# Nanobody substitutions at the interface with a HicB family antitoxin

The target was a HicB family antitoxin of a type II toxin-antitoxin system from a Chloroflexota bacterium, possibly represented by a single domain. The binder was a 125-residue nanobody (VHH), numbered sequentially rather than by an antibody scheme.

Target sequence: MNPQHYSMLIQWDDEDNIYIVSIPELKLKTHGKTYDEAVKNALEVIELWLEVATSDGRPIPPPQKYVA

Starting nanobody sequence: QVQLVESGGGLVQAGGSLRLACIASGRTVLLKMAAWFRQAPGKEREFVAAIVLESGTTYYGESVKGRFTISRDNAKNTVYLQMNRLKPEDTAVYFCAAALLLTEHPYHQEFLHFWGQGTQVTVSS

In silico complex, binder last:
Amino acid sequence: MNPQHYSMLIQWDDEDNIYIVSIPELKLKTHGKTYDEAVKNALEVIELWLEVATSDGRPIPPPQKYVA
Amino acid sequence: QVQLVESGGGLVQAGGSLRLACIASGRTVLLKMAAWFRQAPGKEREFVAAIVLESGTTYYGESVKGRFTISRDNAKNTVYLQMNRLKPEDTAVYFCAAALLLTEHPYHQEFLHFWGQGTQVTVSS
């Protein structure tokens, strides 16, 4: 699985002044203080999660494809 | 797989102490943080404590600060919660959780990526 193919929803959180990134296919979230940091952390958490899931033989949800 | 199993829960009188353990198995080298949350009946899950596994840096919820101590033994893949001066309001199911990335906002349960099944703690008066 290519981590860059997973969906990201990036939202500003006024409470903590951070960007929260949701990865819906994997039900993961992370954050960053900037947009760039949030995306970087999201890619890292996807990669690590996929490594765990692969070592377990756990089913890996596929990335959602764009549909026009 | 990363699996987290809690133990050490039970019934204890107010003012007493209890020590919870969370044993991690699987790809535990990938974990960066561990945390304890708790949930009383009818309430939302509440942050209790967190620890950065490499450095030992700790975070505590206001309601437990000074009474609870989180610690880890990395050689045993185990995280502990020492609970002292227990009160009836500490009664809850206690969950161990772990994260793949460090966060300075561990009270956001959504930043914890793996969860145990929980252990019941009951504090009687």

The site on the target included a helical surface running from Asn41 to Asp56, strand residues such as Ile18, Ile20 and Leu28 to His31, and an acidic turn around Asp13, Glu15 and Asp16. The nanobody met it mainly through CDR3, with further contacts from CDR1 and the N terminus. All structures and outcomes described here were computed, and none was verified by experiment. Each mutant carried one substitution and was compared with the template, meaning the best design up to that point.

## CDR1 and CDR3 along the helix and strands

The CDR1 substitution R27K was expected to enhance affinity. The nanobody's Arg27 had formed a salt bridge with target Glu51 and rested against both Glu51 and Ser55. Lysine kept the salt bridge and the packing on Glu51 but no longer touched Ser55. The charge pair thus survived with a slimmer side chain, although the contacts did not reveal why this was an advantage. The mutant became the template.

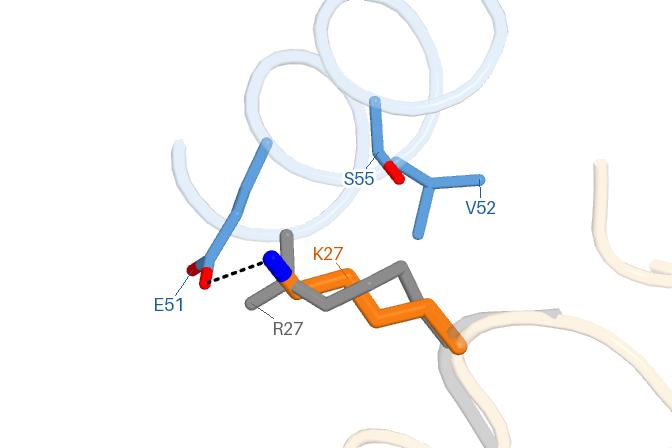
The R27K substitution beside target Glu51, Val52 and Ser55, with the old side chain in gray, the new one in orange and target residues in blue. Only one of the repeated predictions is pictured each time, with dashes for its possible hydrogen bonds; a bond that most other predictions lack is treated as absent in the text.

In CDR3, E110S was predicted to reduce affinity. Glu110 had lain against target Lys29, and serine did so too. No salt bridge had been seen there, but removing a negative charge beside a lysine may have cost some longer-range attraction. Glu110 was retained.

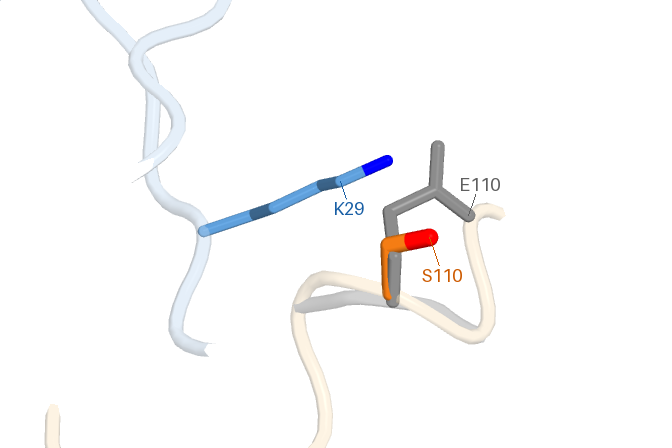
The E110S substitution next to target Lys29.

For L101V, also in CDR3, the expected result was a large reduction in affinity. Leu101 had packed against Asn41, Glu44 and Val45 on the target helix, whereas valine reached only Glu44 and Val45. Valine is one carbon shorter and branches next to the backbone, so it probably covered this surface less completely despite being nonpolar too. The template was unchanged.

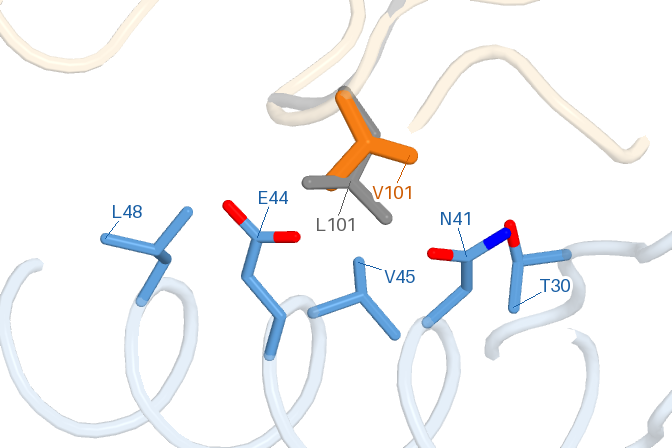
The L101V substitution with target Thr30, Asn41, Glu44, Val45 and Leu48.

The CDR3 mutant H105Y was expected to have enhanced affinity. His105 had sat against target Asp16 and Ile18, and tyrosine preserved those contacts while extending to target His31. The larger ring appeared to span the surface between the acidic turn and the neighbouring strand more fully. Tyr105 joined Lys27 in the template.

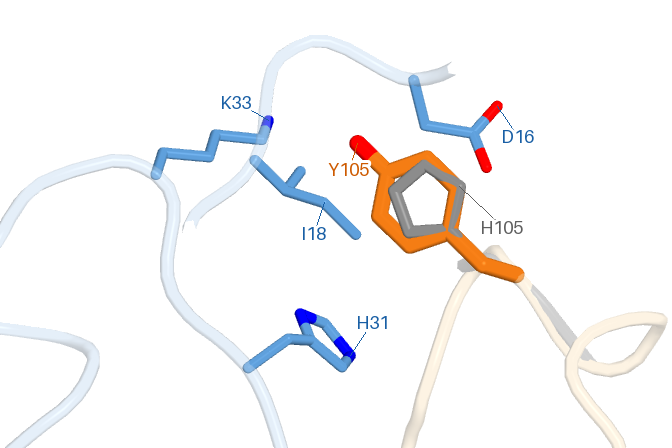
The H105Y substitution among target Asp16, Ile18, His31 and Lys33.

## The nonpolar patches under CDR3

With L100W, predicted affinity fell sharply. Leu100 of CDR3 had occupied a hydrophobic patch formed by Val45, Leu48 and Trp49 of the target helix. Tryptophan touched all of these and Val52 as well, but the surrounding contacts shifted. The nanobody's Lys27 lost its salt bridge to target Glu51 and gained a hydrogen bond to Ser55, its Leu30 moved from target Glu51 to Leu48, and its Val2 left target Val52. The bulky indole seemed to fit only by disturbing how the nanobody sat on the helix, and it was not kept.

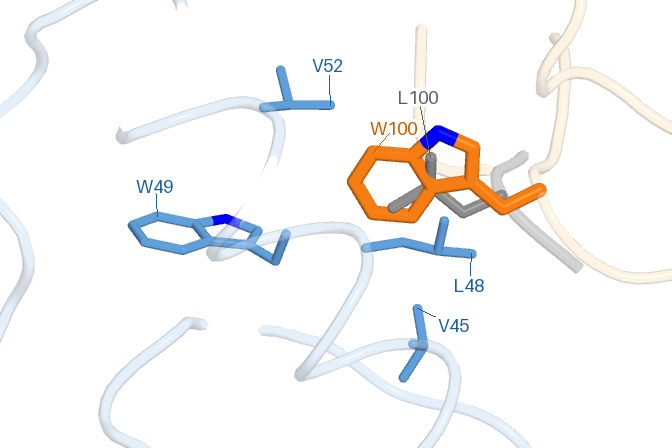
The L100W substitution against target Val45, Leu48, Trp49 and Val52.

The F111R substitution was expected to reduce affinity greatly. Phe111 of CDR3 had lain across the target strands, touching Ile18, Ile20, Lys29, Thr30 and His31. The mutant could not be placed on the target with any certainty, so no contacts could be assigned to the arginine. A flexible, charged side chain was presumably a poor replacement for a nonpolar ring resting on isoleucines. Phe111 stayed in the template.

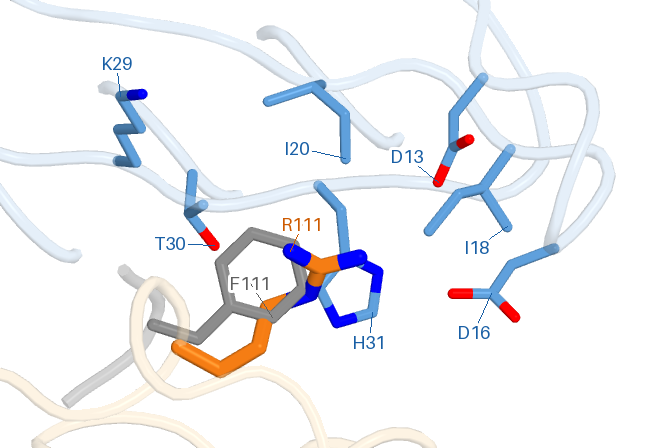
The F111R substitution with target Asp13, Asp16, Ile18, Ile20 and Lys29 to His31.

A large loss of affinity was predicted for L100V. Valine still met target Val45 and Leu48 but fell short of Trp49, which leucine had reached. Elsewhere, the nanobody's His113 lost its contact with target Leu28. Together with the tryptophan mutant, this suggested that the patch required a particular size and shape as well as hydrophobicity. Leucine was retained.

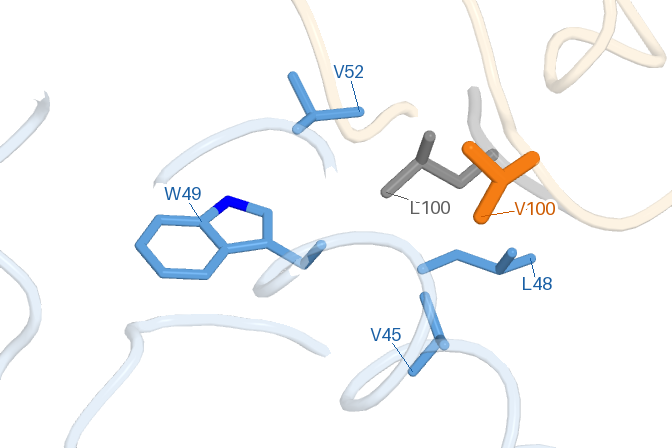
The L100V substitution facing target Val45, Leu48, Trp49 and Val52.

L100A was expected to lower affinity substantially. Of the leucine's partners on the target, alanine touched only Leu48, giving up Val45 and Trp49. The nanobody's Val2 also separated from target Val52, and its Leu30 from target Glu51. A methyl group probably left much of the patch unfilled, and the template again kept Leu100.

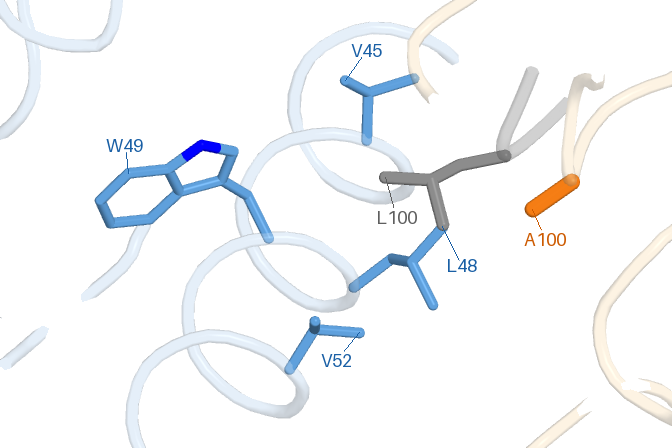
The L100A substitution near target Val45, Leu48, Trp49 and Val52.

## The acidic turn and its surroundings

Introducing H108R into CDR3 was expected to enhance affinity. In the template, His108 had formed hydrogen bonds with target Asp13 and Asp16. Arginine made salt bridges with Asp13, Glu15 and Asp16, and also packed against Glu15. Histidine is mostly uncharged at neutral pH, whereas arginine carries a positive charge on a long side chain and can engage several carboxylates at once, which likely suited this acidic cluster. The substitution was carried forward with Lys27 and Tyr105.

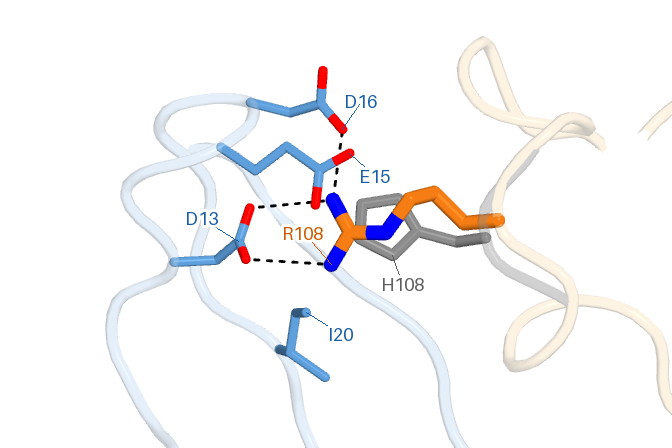
The H108R substitution beside target Asp13, Glu15, Asp16 and Ile20.

At the same position, R108T brought a steep drop in expected affinity. Threonine made no persistent contact with the target, so the salt bridges to Asp13, Glu15 and Asp16 disappeared. A backbone hydrogen bond that the template made between nanobody Gln1 and target Val52 was also lost. Being short and neutral, threonine could apparently supply neither the reach nor the charge of arginine, which remained in place.

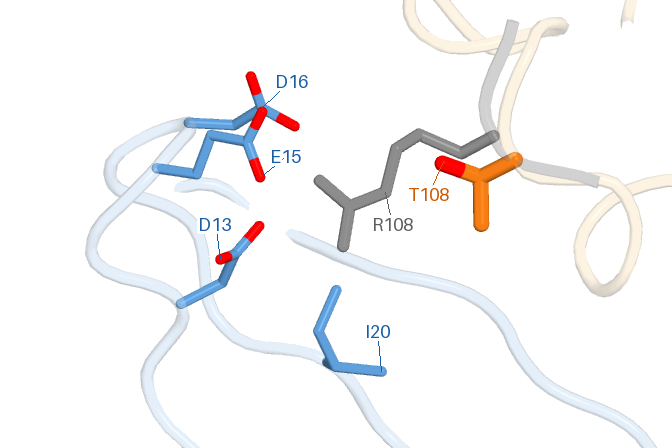
The R108T substitution with target Asp13, Glu15, Asp16 and Ile20.

The Y105F mutant was expected to leave affinity essentially unchanged. Phenylalanine packed against target Asp16, Ile18 and His31 just as tyrosine had. Since the two differ only by a hydroxyl group, the earlier gain over histidine probably came from the six-membered ring. With no clear advantage to the change, the template kept Tyr105.

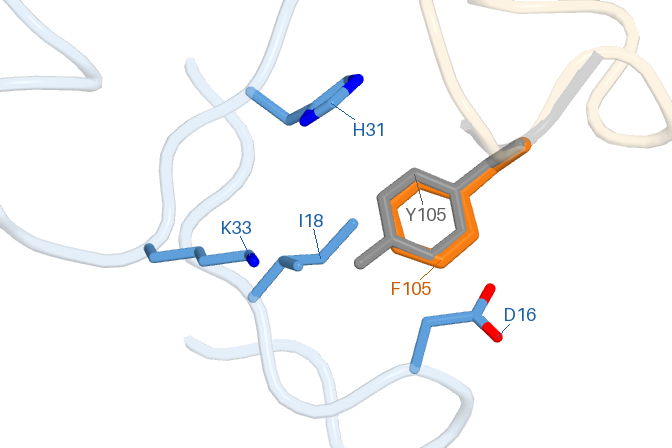
The Y105F substitution among target Asp16, Ile18, His31 and Lys33.

## CDR3 positions facing Trp49, His31 and Asp16 of the target

L100R was expected to reduce affinity severely. Arginine kept the leucine's contacts with target Leu48 and Trp49, but lost Val45 and brought its positive charge close to target Arg58. The nanobody's Gln1 and Val2 both lost their contacts with target Val52, and its Lys27 stopped packing on target Glu51 while gaining a hydrogen bond to Ser55. A charge on a hydrophobic patch, near another of the same sign, was probably unfavorable on both counts. The mutant was discarded.

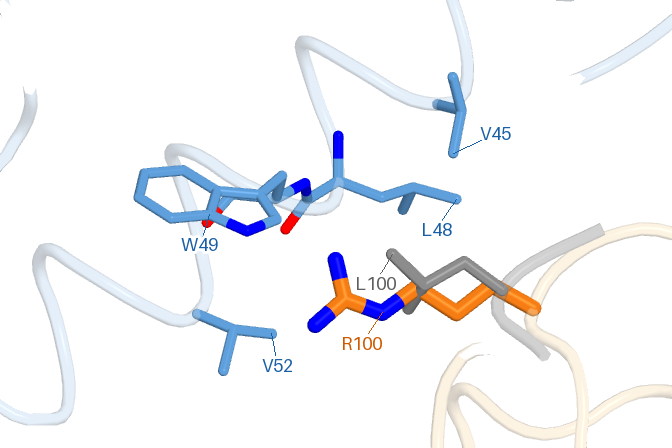
The L100R substitution against target Val45, Leu48, Trp49 and Val52.

Predicted affinity declined greatly with T103K. Thr103 of CDR3 had both packed against target His31 and formed a hydrogen bond with it, whereas lysine found no stable partner. Other contacts were rearranged: nanobody Gln1 and Lys27 lost target Val52, and nanobody His113 lost target Val45. In exchange, nanobody Val2 gained a backbone hydrogen bond to target Asp56, and nanobody Leu30 touched target Val52. These additions evidently did not make up for the losses, and the long lysine seemed unable to reproduce threonine's close polar contact. Thr103 was kept.

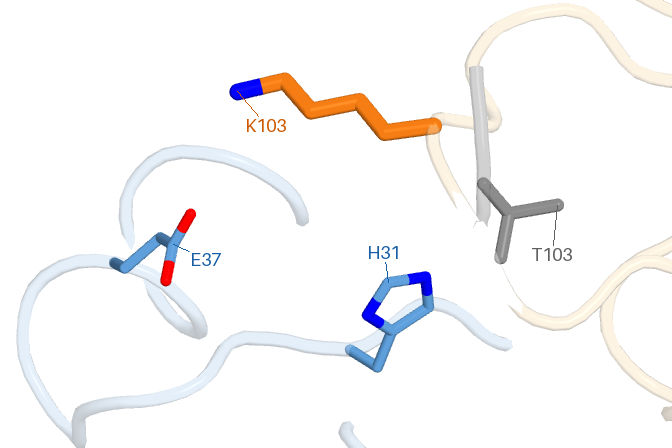
The T103K substitution near target His31 and Glu37.

Y105A was expected to reduce affinity. Tyrosine had covered target Asp16, Ile18 and His31, but alanine only grazed Asp16. The loss was consistent with the ring providing useful packing across this surface, and the template was left as it was.

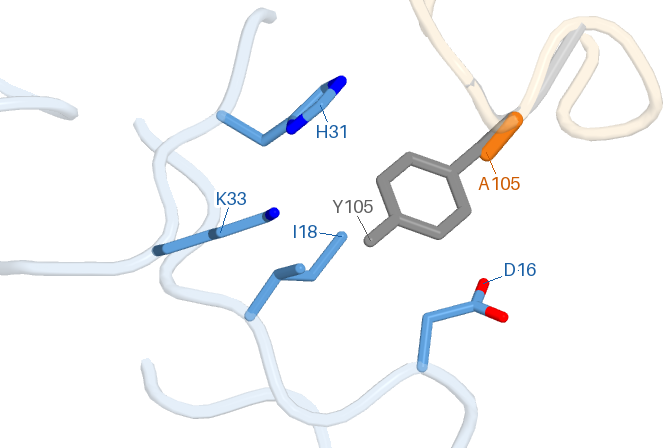
The Y105A substitution with target Asp16, Ile18, His31 and Lys33.

For Y105E, the predicted reduction in affinity was large. Glutamate lay against target Asp16 but lost the tyrosine's contacts with Ile18 and His31, and the backbone hydrogen bond from nanobody Gln1 to target Val52 also disappeared. Besides removing the ring, this substitution placed a carboxylate beside an aspartate, and the likely repulsion may explain why it cost more than alanine. Tyr105 was retained.

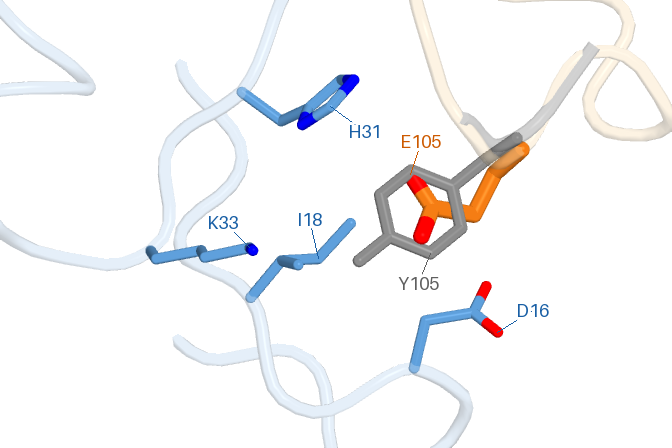
The Y105E substitution beside target Asp16, Ile18, His31 and Lys33.

The CDR3 substitution Y107K was expected to have little effect on affinity. Tyr107 had packed against target Asp16 and formed a hydrogen bond with it. Lysine made no lasting contact with the target, and the nanobody's His113 also lost its contact with target Val45. The contacts did not account for the neutral outcome, though a positive charge near the acidic turn may have offered diffuse compensation. The template kept its tyrosine.

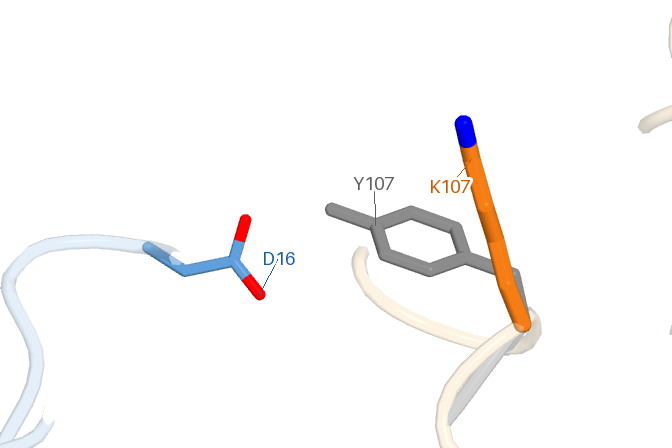
The Y107K substitution near target Asp16.

Y107L lowered the expected affinity. Like lysine, leucine lost the hydrogen bond and the packing with target Asp16 and formed no consistent contact in their place. Unlike lysine, it had no charge to attract the acidic turn, which could explain the difference between the mutants. It was not adopted.

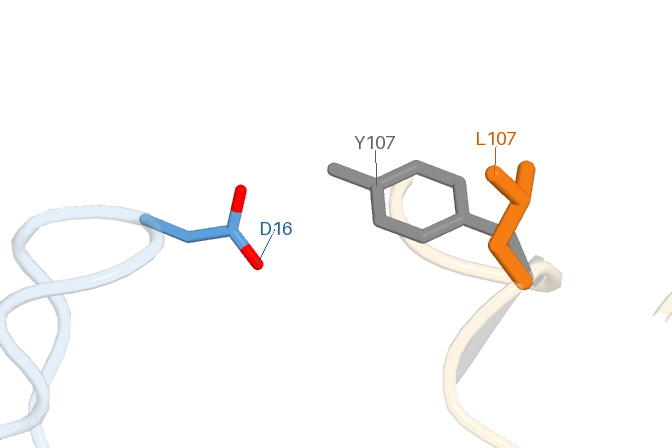
The Y107L substitution near target Asp16.

A major reduction in affinity was expected from T103L. Leucine, which has no hydroxyl group, lost threonine's hydrogen bond to target His31 and merely brushed that residue. The hydrogen bond from nanobody His113 to the backbone of target Lys29 was lost as well. Taken with the lysine mutant, this suggested that the position suited a small side chain able to hydrogen bond at short range. Threonine remained.

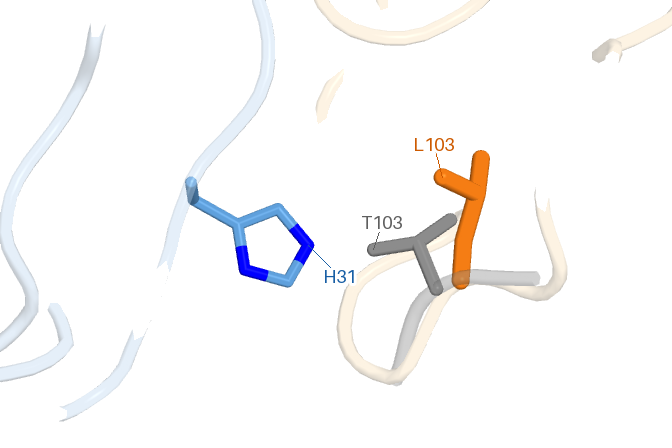
The T103L substitution next to target His31.

The F111Y mutant was predicted to have greatly reduced affinity. Tyrosine still touched target Lys29, Thr30 and His31 but lost the phenylalanine's contacts with Ile18 and Ile20. The nanobody's Arg108 also ceased to pack against target Glu15. The added hydroxyl probably could not be accommodated near the isoleucines and displaced the ring, in contrast to position 105, where tyrosine and phenylalanine had been interchangeable. Phe111 was retained.

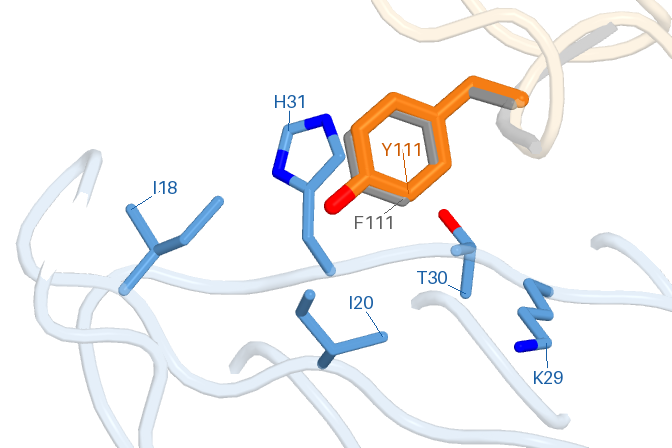
The F111Y substitution across target Ile18, Ile20, Lys29, Thr30 and His31.

## The whole interface

The best design combined R27K, H105Y and H108R. Its interface was modelled with confidence, and its expected affinity was greatly enhanced relative to the starting nanobody.

Final nanobody sequence: QVQLVESGGGLVQAGGSLRLACIASGKTVLLKMAAWFRQAPGKEREFVAAIVLESGTTYYGESVKGRFTISRDNAKNTVYLQMNRLKPEDTAVYFCAAALLLTEYPYRQEFLHFWGQGTQVTVSS

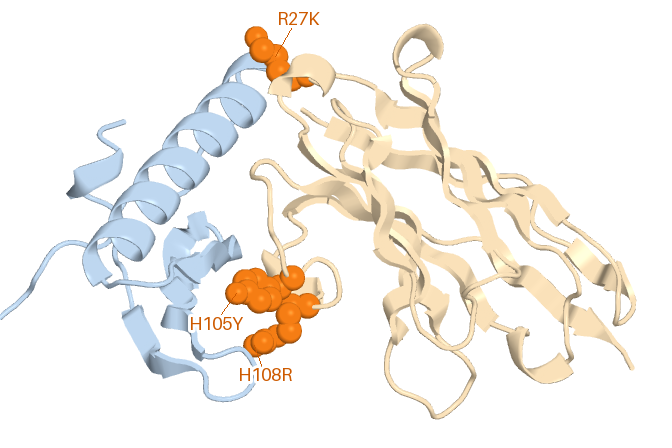
The final complex, with the target in pale blue, the nanobody in pale orange and the side chains that differ from the start as orange spheres.

The predictions favored a closely fitted nonpolar core in CDR3. Leu100 suited the target's Val45, Leu48 and Trp49 better than the smaller, larger or charged residues tried, and Leu101 covered the adjoining helix better than valine. Phe111 suited target Ile18 and Ile20, where a hydroxyl or a charge was poorly tolerated. Target His31 favored the small, hydrogen-bonding Thr103, together with a tyrosine or phenylalanine ring at binder position 105.

Around this core, the predictions favored complementary charge: Arg108 against the target's acidic turn, Lys27 against target Glu51 and, more tentatively, Glu110 beside target Lys29. Binder position 107 accepted tyrosine or lysine better than leucine. The changes to avoid were resizing the core leucines, adding polarity at position 111, placing long side chains at 103, removing the ring at 105 or the long cationic side chain at 108, and bringing like charges near target Asp16 or Arg58.